Minibinder mutations against an exonuclease domain-containing protein

The target is an exonuclease domain-containing protein from Amniota, or possibly one domain of it.

Target sequence: MPLNTDFMCFWWGGDSLLQSGLTKAVKESTVTLQQAEYEFLSFVRQQTPPGLCPLAGNSVHADKKFLDKYMPQFMKHLHYRIIDVSTVKELCRRWYPEEYEFAPKKAASHRALDDISESIRELQFYRNNIFKKKTDEKKRKIMENGENEKTVS

Starting binder sequence: SMAKSVGRKDLGFLRRAAKYSKLSKKSKKALKSLADKLEELIENFPDDASEEEEVAMLLRVQTILWRGIQILQRAGVDEETIRKLLNAQ

The two are predicted to dock like this:
Amino acid sequence: MPLNTDFMCFWWGGDSLLQSGLTKAVKESTVTLQQAEYEFLSFVRQQTPPGLCPLAGNSVHADKKFLDKYMPQFMKHLHYRIIDVSTVKELCRRWYPEEYEFAPKKAASHRALDDISESIRELQFYRNNIFKKKTDEKKRKIMENGENEKTVS
Amino acid sequence: SMAKSVGRKDLGFLRRAAKYSKLSKKSKKALKSLADKLEELIENFPDDASEEEEVAMLLRVQTILWRGIQILQRAGVDEETIRKLLNAQ
């Protein structure tokens, strides 16, 4: 679930207990926290190519601020961009309100892994039901139109 | 301690996952090895740990949990079954 999806990203759930503890611990330079991050990053490196997987989740821009500050070696392994499902949700709510009403509803949950799973299902809904499917012919037409727009003015 | 409480819940998950009948012997052994590592980590964790030690423990527990979930995913266990294993009493 956290690492093995067809989105090629690293899914992060908002674990407020871990985040609040990281905030307190950053003021104490210790080997213990650095070693825990190293072990975590060792796992992440085994699962993701360096620099290619963005951080993903709901409202993940806030989590990124904490992770950039408190787990910088882990964040250096990820792509610098994020996939914030809350942004995609807001666009779909505004542009496709009828389709949006069929989106999976958020369950009341306090576990980070449940939040990750719901975020994955939500983004899959948008890709499968709102975004157009790709075809080789549509790709070719898009490329041709982009090349033809360069000369007029 | 908060870290020990979280660790014990995740230990229960790993032990249940290691007994899941549809897994290969190799996958069951790997899950049991993760559970044994987590159990040792919990047993060695001091009752008077500092807040930083609690946070480091939480991160280590989370890493072990994610390794266990990955084993299940690579073995083809569906999300619904993983959730049931996570939330079983």

All structures and binding outcomes described here are predicted by computation rather than measured in a laboratory.

1. Would the binder mutation V6E tighten or loosen the grip on the target? Result: Tighten it, by prediction. Neither valine nor glutamate at this helix 1 position makes a lasting target contact, and binder M2 even loses its contact with target L17, so the contacts do not explain the gain. Glutamate may simply suit the helix better. This design becomes the running best.

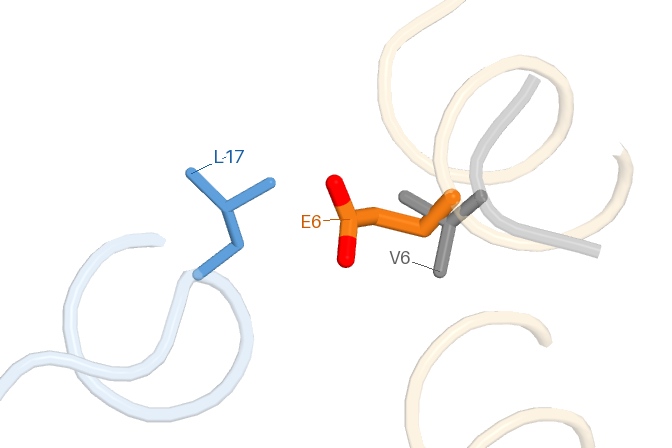
V6E near target L17, with the old side chain in gray, the new one in orange and target residues in blue. These views use one predicted model apiece and draw its polar contacts as dashes; the description keeps to bonds found in a majority of the models.

2. Does I69L undermine what the running best already does well? Result: Yes, it undermines predicted binding. In helix 3, binder I69 rests against target L113, whereas leucine only grazes target P2 and L113. The side chains are the same size, so their branching probably matters. I69 stays.

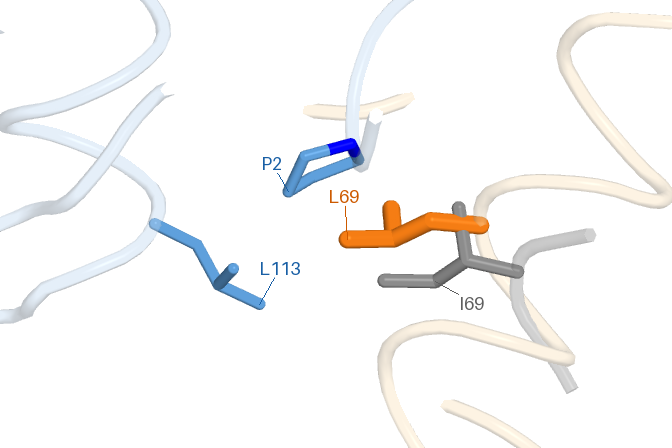
I69L with target P2 and L113.

3. In what direction, if any, would T63V move binding? Result: Downward, in the model. Binder T63, in helix 3, lies against target F40. Valine swaps a hydroxyl for a methyl and also reaches target F43, but binder Q70 and R60 stop packing against target F43 and A36, respectively. Those losses may outweigh the gain, and T63 is kept.

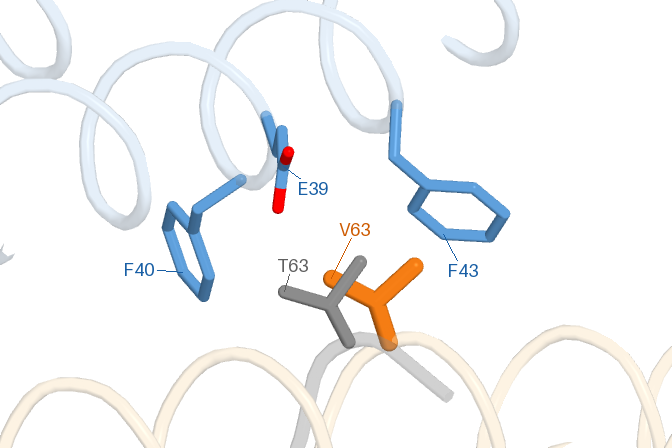
T63V with target E39, F40 and F43.

4. What does R67V do to the interaction with the target? Result: It greatly loosens the predicted interaction. Binder R67, in helix 3, leans on target F43, while the valine design cannot be placed reliably. A short, beta-branched side chain may both miss the ring and strain the helix. R67 stays.

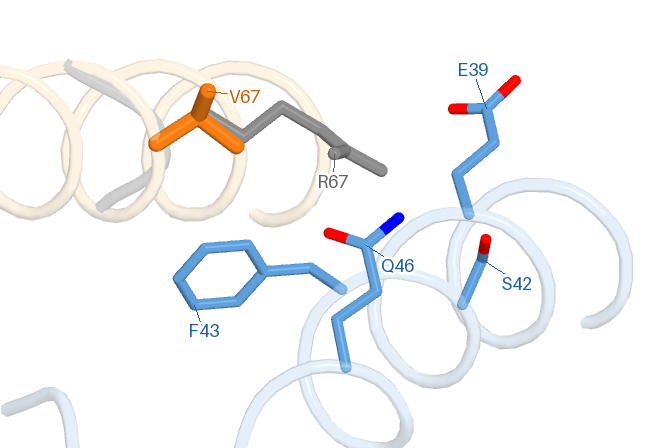
R67V laid onto the earlier design's pose, with target E39, S42, F43 and Q46.

5. Would W66I tighten or loosen the grip? Result: Loosen it sharply, the model predicts. Binder W66 extends from helix 3 to target F10, F40 and F43. With isoleucine, no dependable binding arrangement emerges, perhaps because it cannot cover this aromatic patch as tryptophan's broad rings do. W66 is retained.

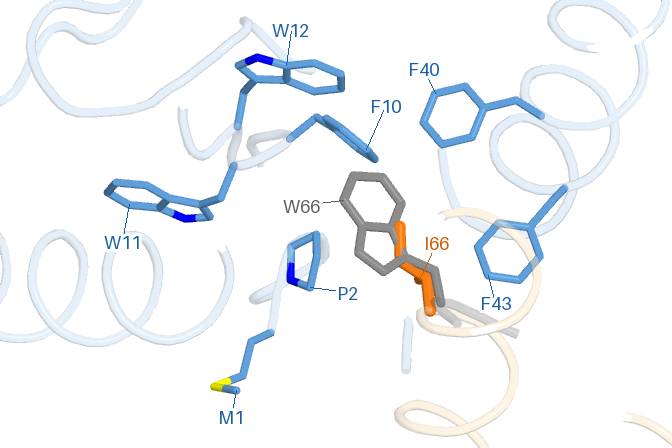
W66I with target residues including F10, W12, F40 and F43.

6. Do D10Q, L59I, T63F and L86E together undermine the running best? Result: Yes, predicted binding suffers badly, and the binder's placement becomes uncertain. In the running best, binder D10 in helix 1 forms a salt bridge with target R111, binder L59 and T63 in helix 3 meet target F40, and binder L86 in helix 4 touches target R111 and L113. Lost charge pairing or disturbed packing could be responsible, but no mutation can be singled out. All are discarded.

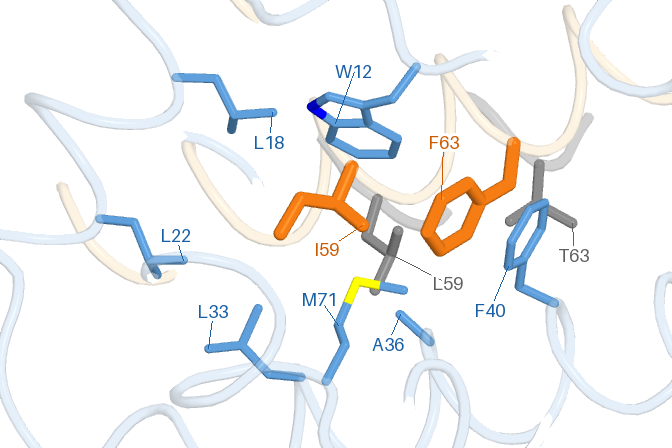
L59I and T63F with target residues including L33, A36, F40 and M71.

7. In what direction, if any, would L59Y move binding? Result: Steeply downward, by prediction. Binder L59 nestles among target A36, E37, F40 and M71. The tyrosine design finds no convincing fit, which suggests too little room for a rigid ring with a polar tip. L59 stays.

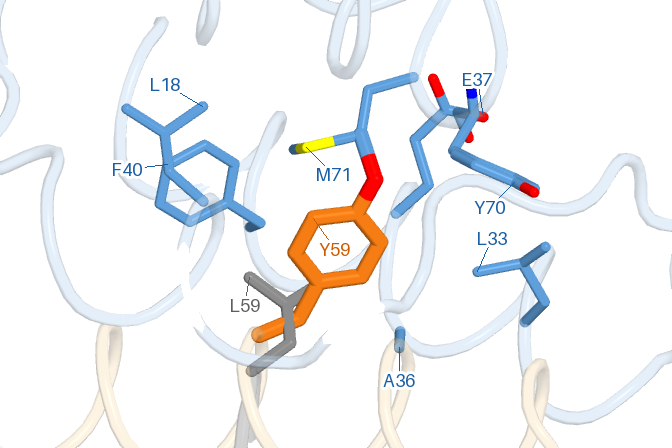
L59Y with target residues including A36, E37, F40 and M71.

8. What does T63W do to the interaction? Result: It severely loosens the modelled interaction. The small binder T63 sits against target F40, and tryptophan leaves the complex without a trustworthy arrangement. Its bulk probably keeps helix 3 from approaching the target closely. The mutation is dropped.

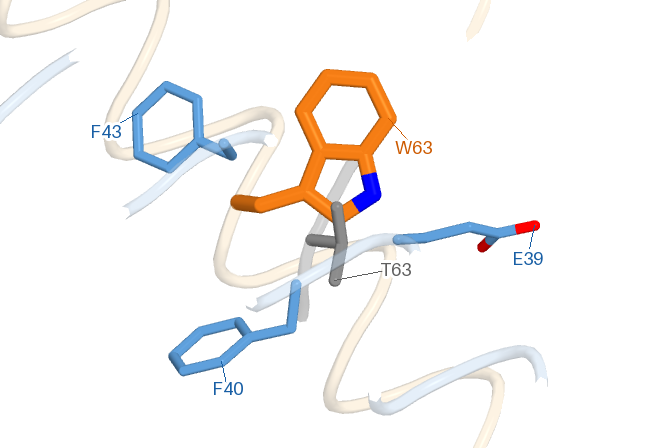
T63W with target E39, F40 and F43.

9. Would E6P tighten or loosen the grip? Result: Loosen it greatly, as computed. Binder E6 has no consistent target partner, yet the proline design has no reliable placement. Proline lacks the backbone NH used in helical hydrogen bonds, so it may distort helix 1, which presents binder D10 to target R111. E6 is kept.

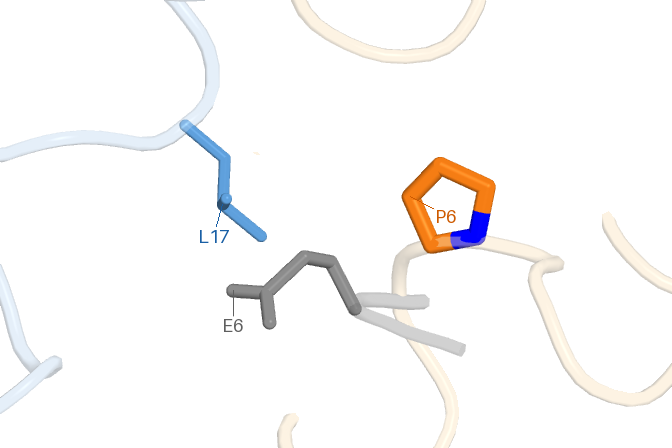
E6P laid onto the earlier design's pose, with target L17.

10. Do F45A, T63V, W66L and L86F together undermine the running best? Result: Yes, they weaken predicted binding. Binder loop position 45 has no lasting target contact either way. Binder V63 adds target F43, and binder F86 adds target D114 but loses the backbone hydrogen bond to target R111. Binder L66 keeps target F43 while trading target F10 and F40 for M1 and P2. T63V is unfavorable alone, but the other mutations' shares are unknown. None is carried forward.

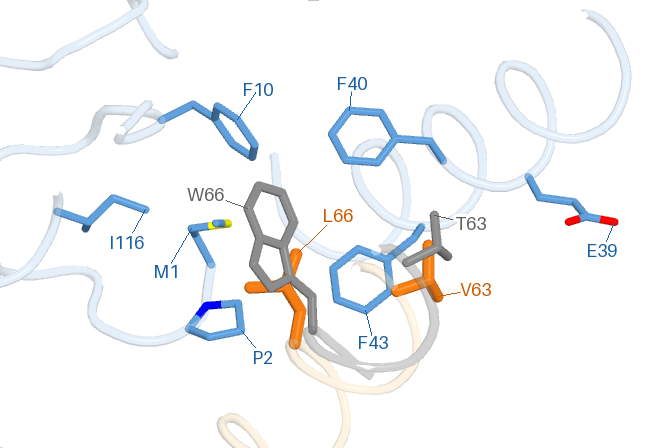
W66L and T63V with target residues including M1, P2, F10, F40 and F43.

11. In what direction, if any, would R60V move binding? Result: Far downward, in the prediction. From helix 3, binder R60 touches target A36 and forms a salt bridge with target E39. Valine has neither the reach nor the charge, which may be why the design lacks a well-defined position on the target. R60 stays.

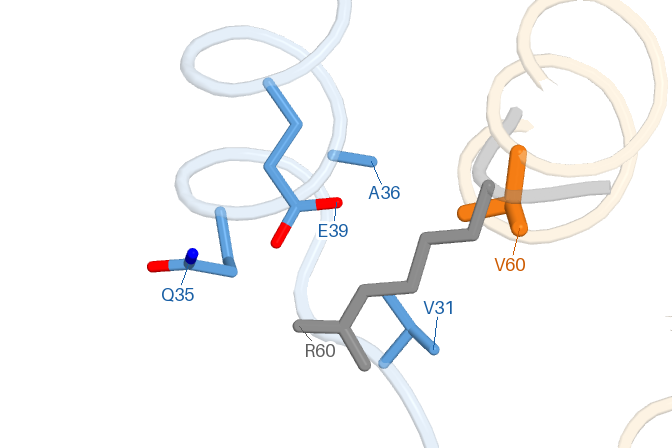
R60V with target V31, Q35, A36 and E39.

12. What does L86Y do to the interaction? Result: It greatly tightens the predicted interaction. Binder Y86 preserves leucine's packing against target R111 and L113 and its backbone hydrogen bond to target R111. It adds packing against target D114, plus hydrogen bonds to target R111 and the backbone of target L113. A ring bearing a hydroxyl seems well matched to this partly polar patch. Meanwhile, binder W66 shifts from target F10 and F40 to I116. This design becomes the running best.

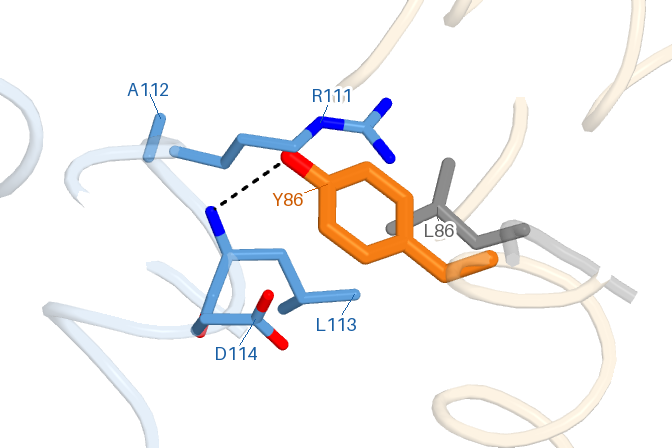
L86Y with target R111, A112, L113 and D114.

13. Would E6I, E52F, L59F and T63I together tighten or loosen the grip? Result: Loosen it drastically, by prediction, with no credible bound arrangement. Beforehand, binder E6 brushes target S16, binder E52 meets target T30, and binder L59 and T63 share target F40. Crowding at binder positions 59 and 63 would agree with L59Y and T63W, although the effects cannot be separated here. The set is discarded.

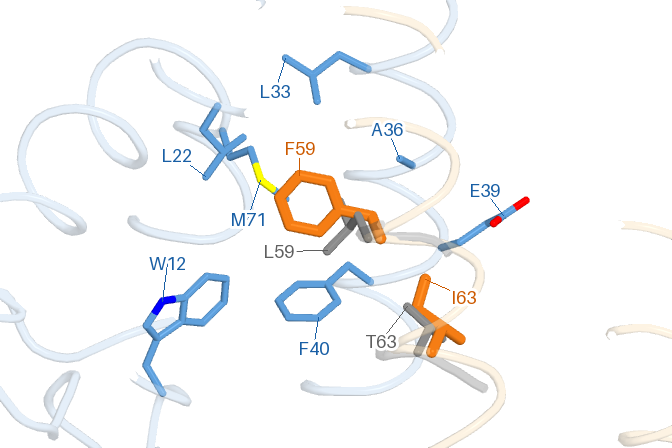
L59F and T63I with target residues including A36, E39, F40 and M71.

14. Does N87H undermine what the running best does well? Result: Yes, modelled binding weakens. Histidine keeps the hydrogen bond that binder N87 makes from helix 4 to target D114. However, binder R83 loses its packing against target S117 and its salt bridge with target E118, and binder Y86 loses its backbone hydrogen bond to target R111. The larger ring may nudge helix 4 out of position. N87 stays.

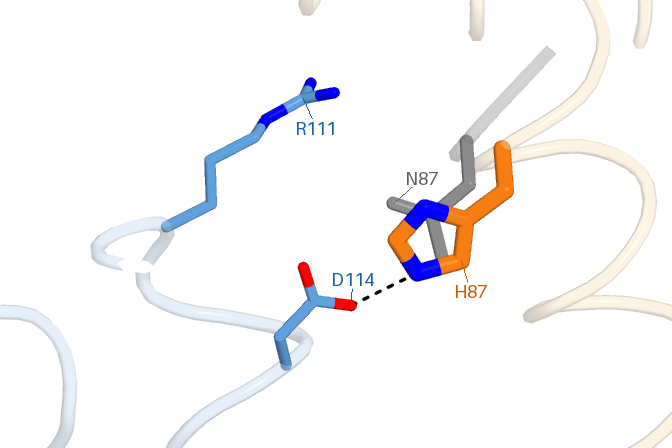
N87H with target R111 and D114.

15. In what direction, if any, would Y20D, L41R, E51P and Q62F together move binding? Result: Upward, the model predicts. In helix 3, binder Q62 only skims target W12 and L17, whereas phenylalanine settles into a hydrophobic patch of target W12, F40, A112 and I116. Binder position 41, in helix 2, gains a salt bridge with target E39. Early in helix 3, where proline is more easily tolerated, binder position 51 moves from target G21 to A25 and V26, and neighboring binder E52 gains hydrogen bonds to the target backbone. Binder loop position 20 has no persistent contact before or after. Credit cannot be assigned individually, and all four mutations join the running best.

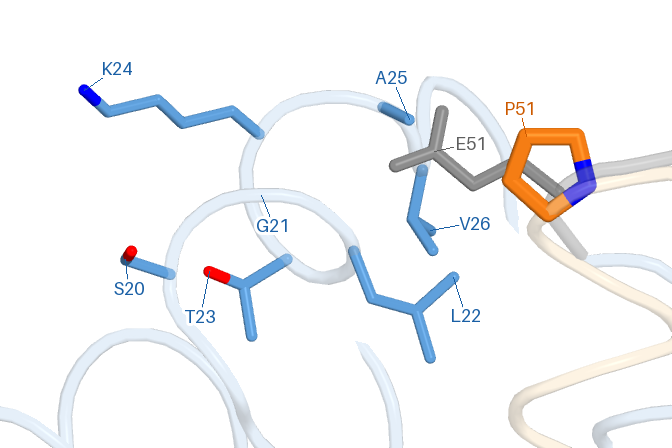
E51P with target residues including G21, K24, A25 and V26.

16. What does E52G do to the interaction? Result: It greatly loosens the computed interaction. Binder E52 lies along target V26, E28 and T30 and hydrogen-bonds to the backbone of target K27 and E28, despite the latter's like charge. Glycine makes only glancing contact with target A25, E28 and T32. Losing the hold on this loop, along with added flexibility in helix 3, probably explains the drop. E52 is kept.

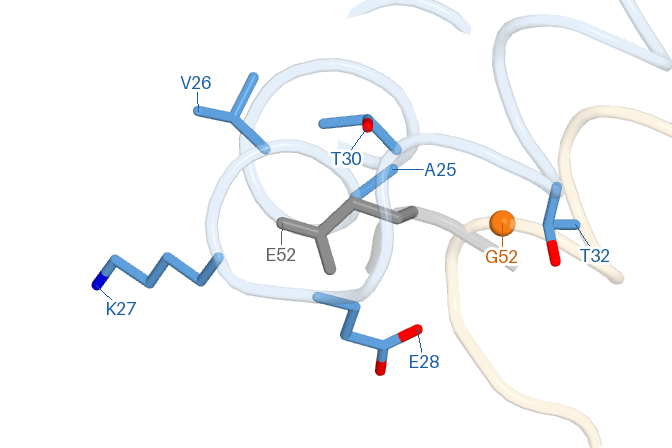
E52G with target A25, V26, K27, E28, T30 and T32.

17. Would R67E tighten or loosen the grip? Result: Neither, likely, as predicted binding is about the same. Binder E67 rests against target F43 just as arginine does. Taken with R67V, this suggests that length or helix compatibility matters more here than charge. The running best keeps R67.

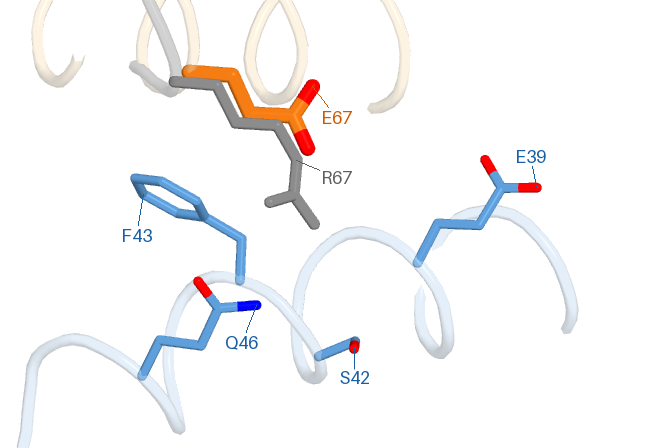
R67E with target E39, S42, F43 and Q46.

The best overall is design 15, which carries V6E, Y20D, L41R, E51P, Q62F and L86Y. It is predicted to bind far better than the starting binder, and its interface is modelled with confidence.

Final binder sequence: SMAKSEGRKDLGFLRRAAKDSKLSKKSKKALKSLADKLEERIENFPDDASPEEEVAMLLRVFTILWRGIQILQRAGVDEETIRKLYNAQ

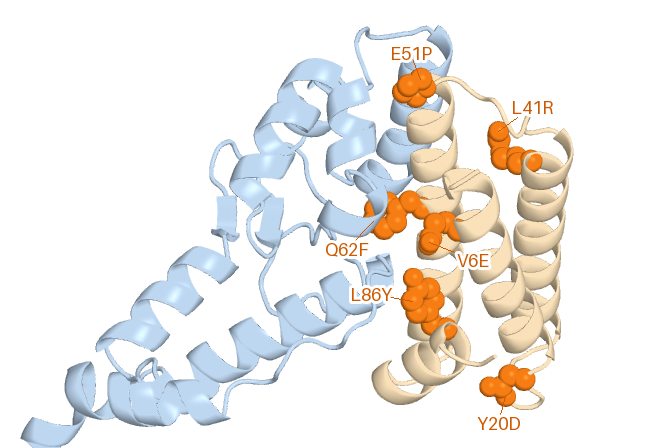
The final complex, with the target in pale blue, the binder in pale orange and side chains that differ from the start as orange spheres.

The predictions favor a binder whose helix 3 fits the hydrophobic surface around target F40 and F43, with leucine at binder position 59, a small threonine at 63, a broad tryptophan at 66, isoleucine at 69 and a long side chain of either charge at 67. Binder F62, P51 and R41 add contacts, though their support comes only from a combined design. In helix 4, the predictions strongly favor tyrosine at 86, which both packs and hydrogen-bonds around target R111 and L113, and they prefer asparagine to histidine at 87.

Around this core, the favored design pairs binder R60 with target E39, binder D10 with target R111, and binder E52 with the backbone of target K27 and E28. In the binder, the predictions argue against bulky rings at 59 or 63, shortened side chains at 52, 60, 66 or 67, and proline at 6.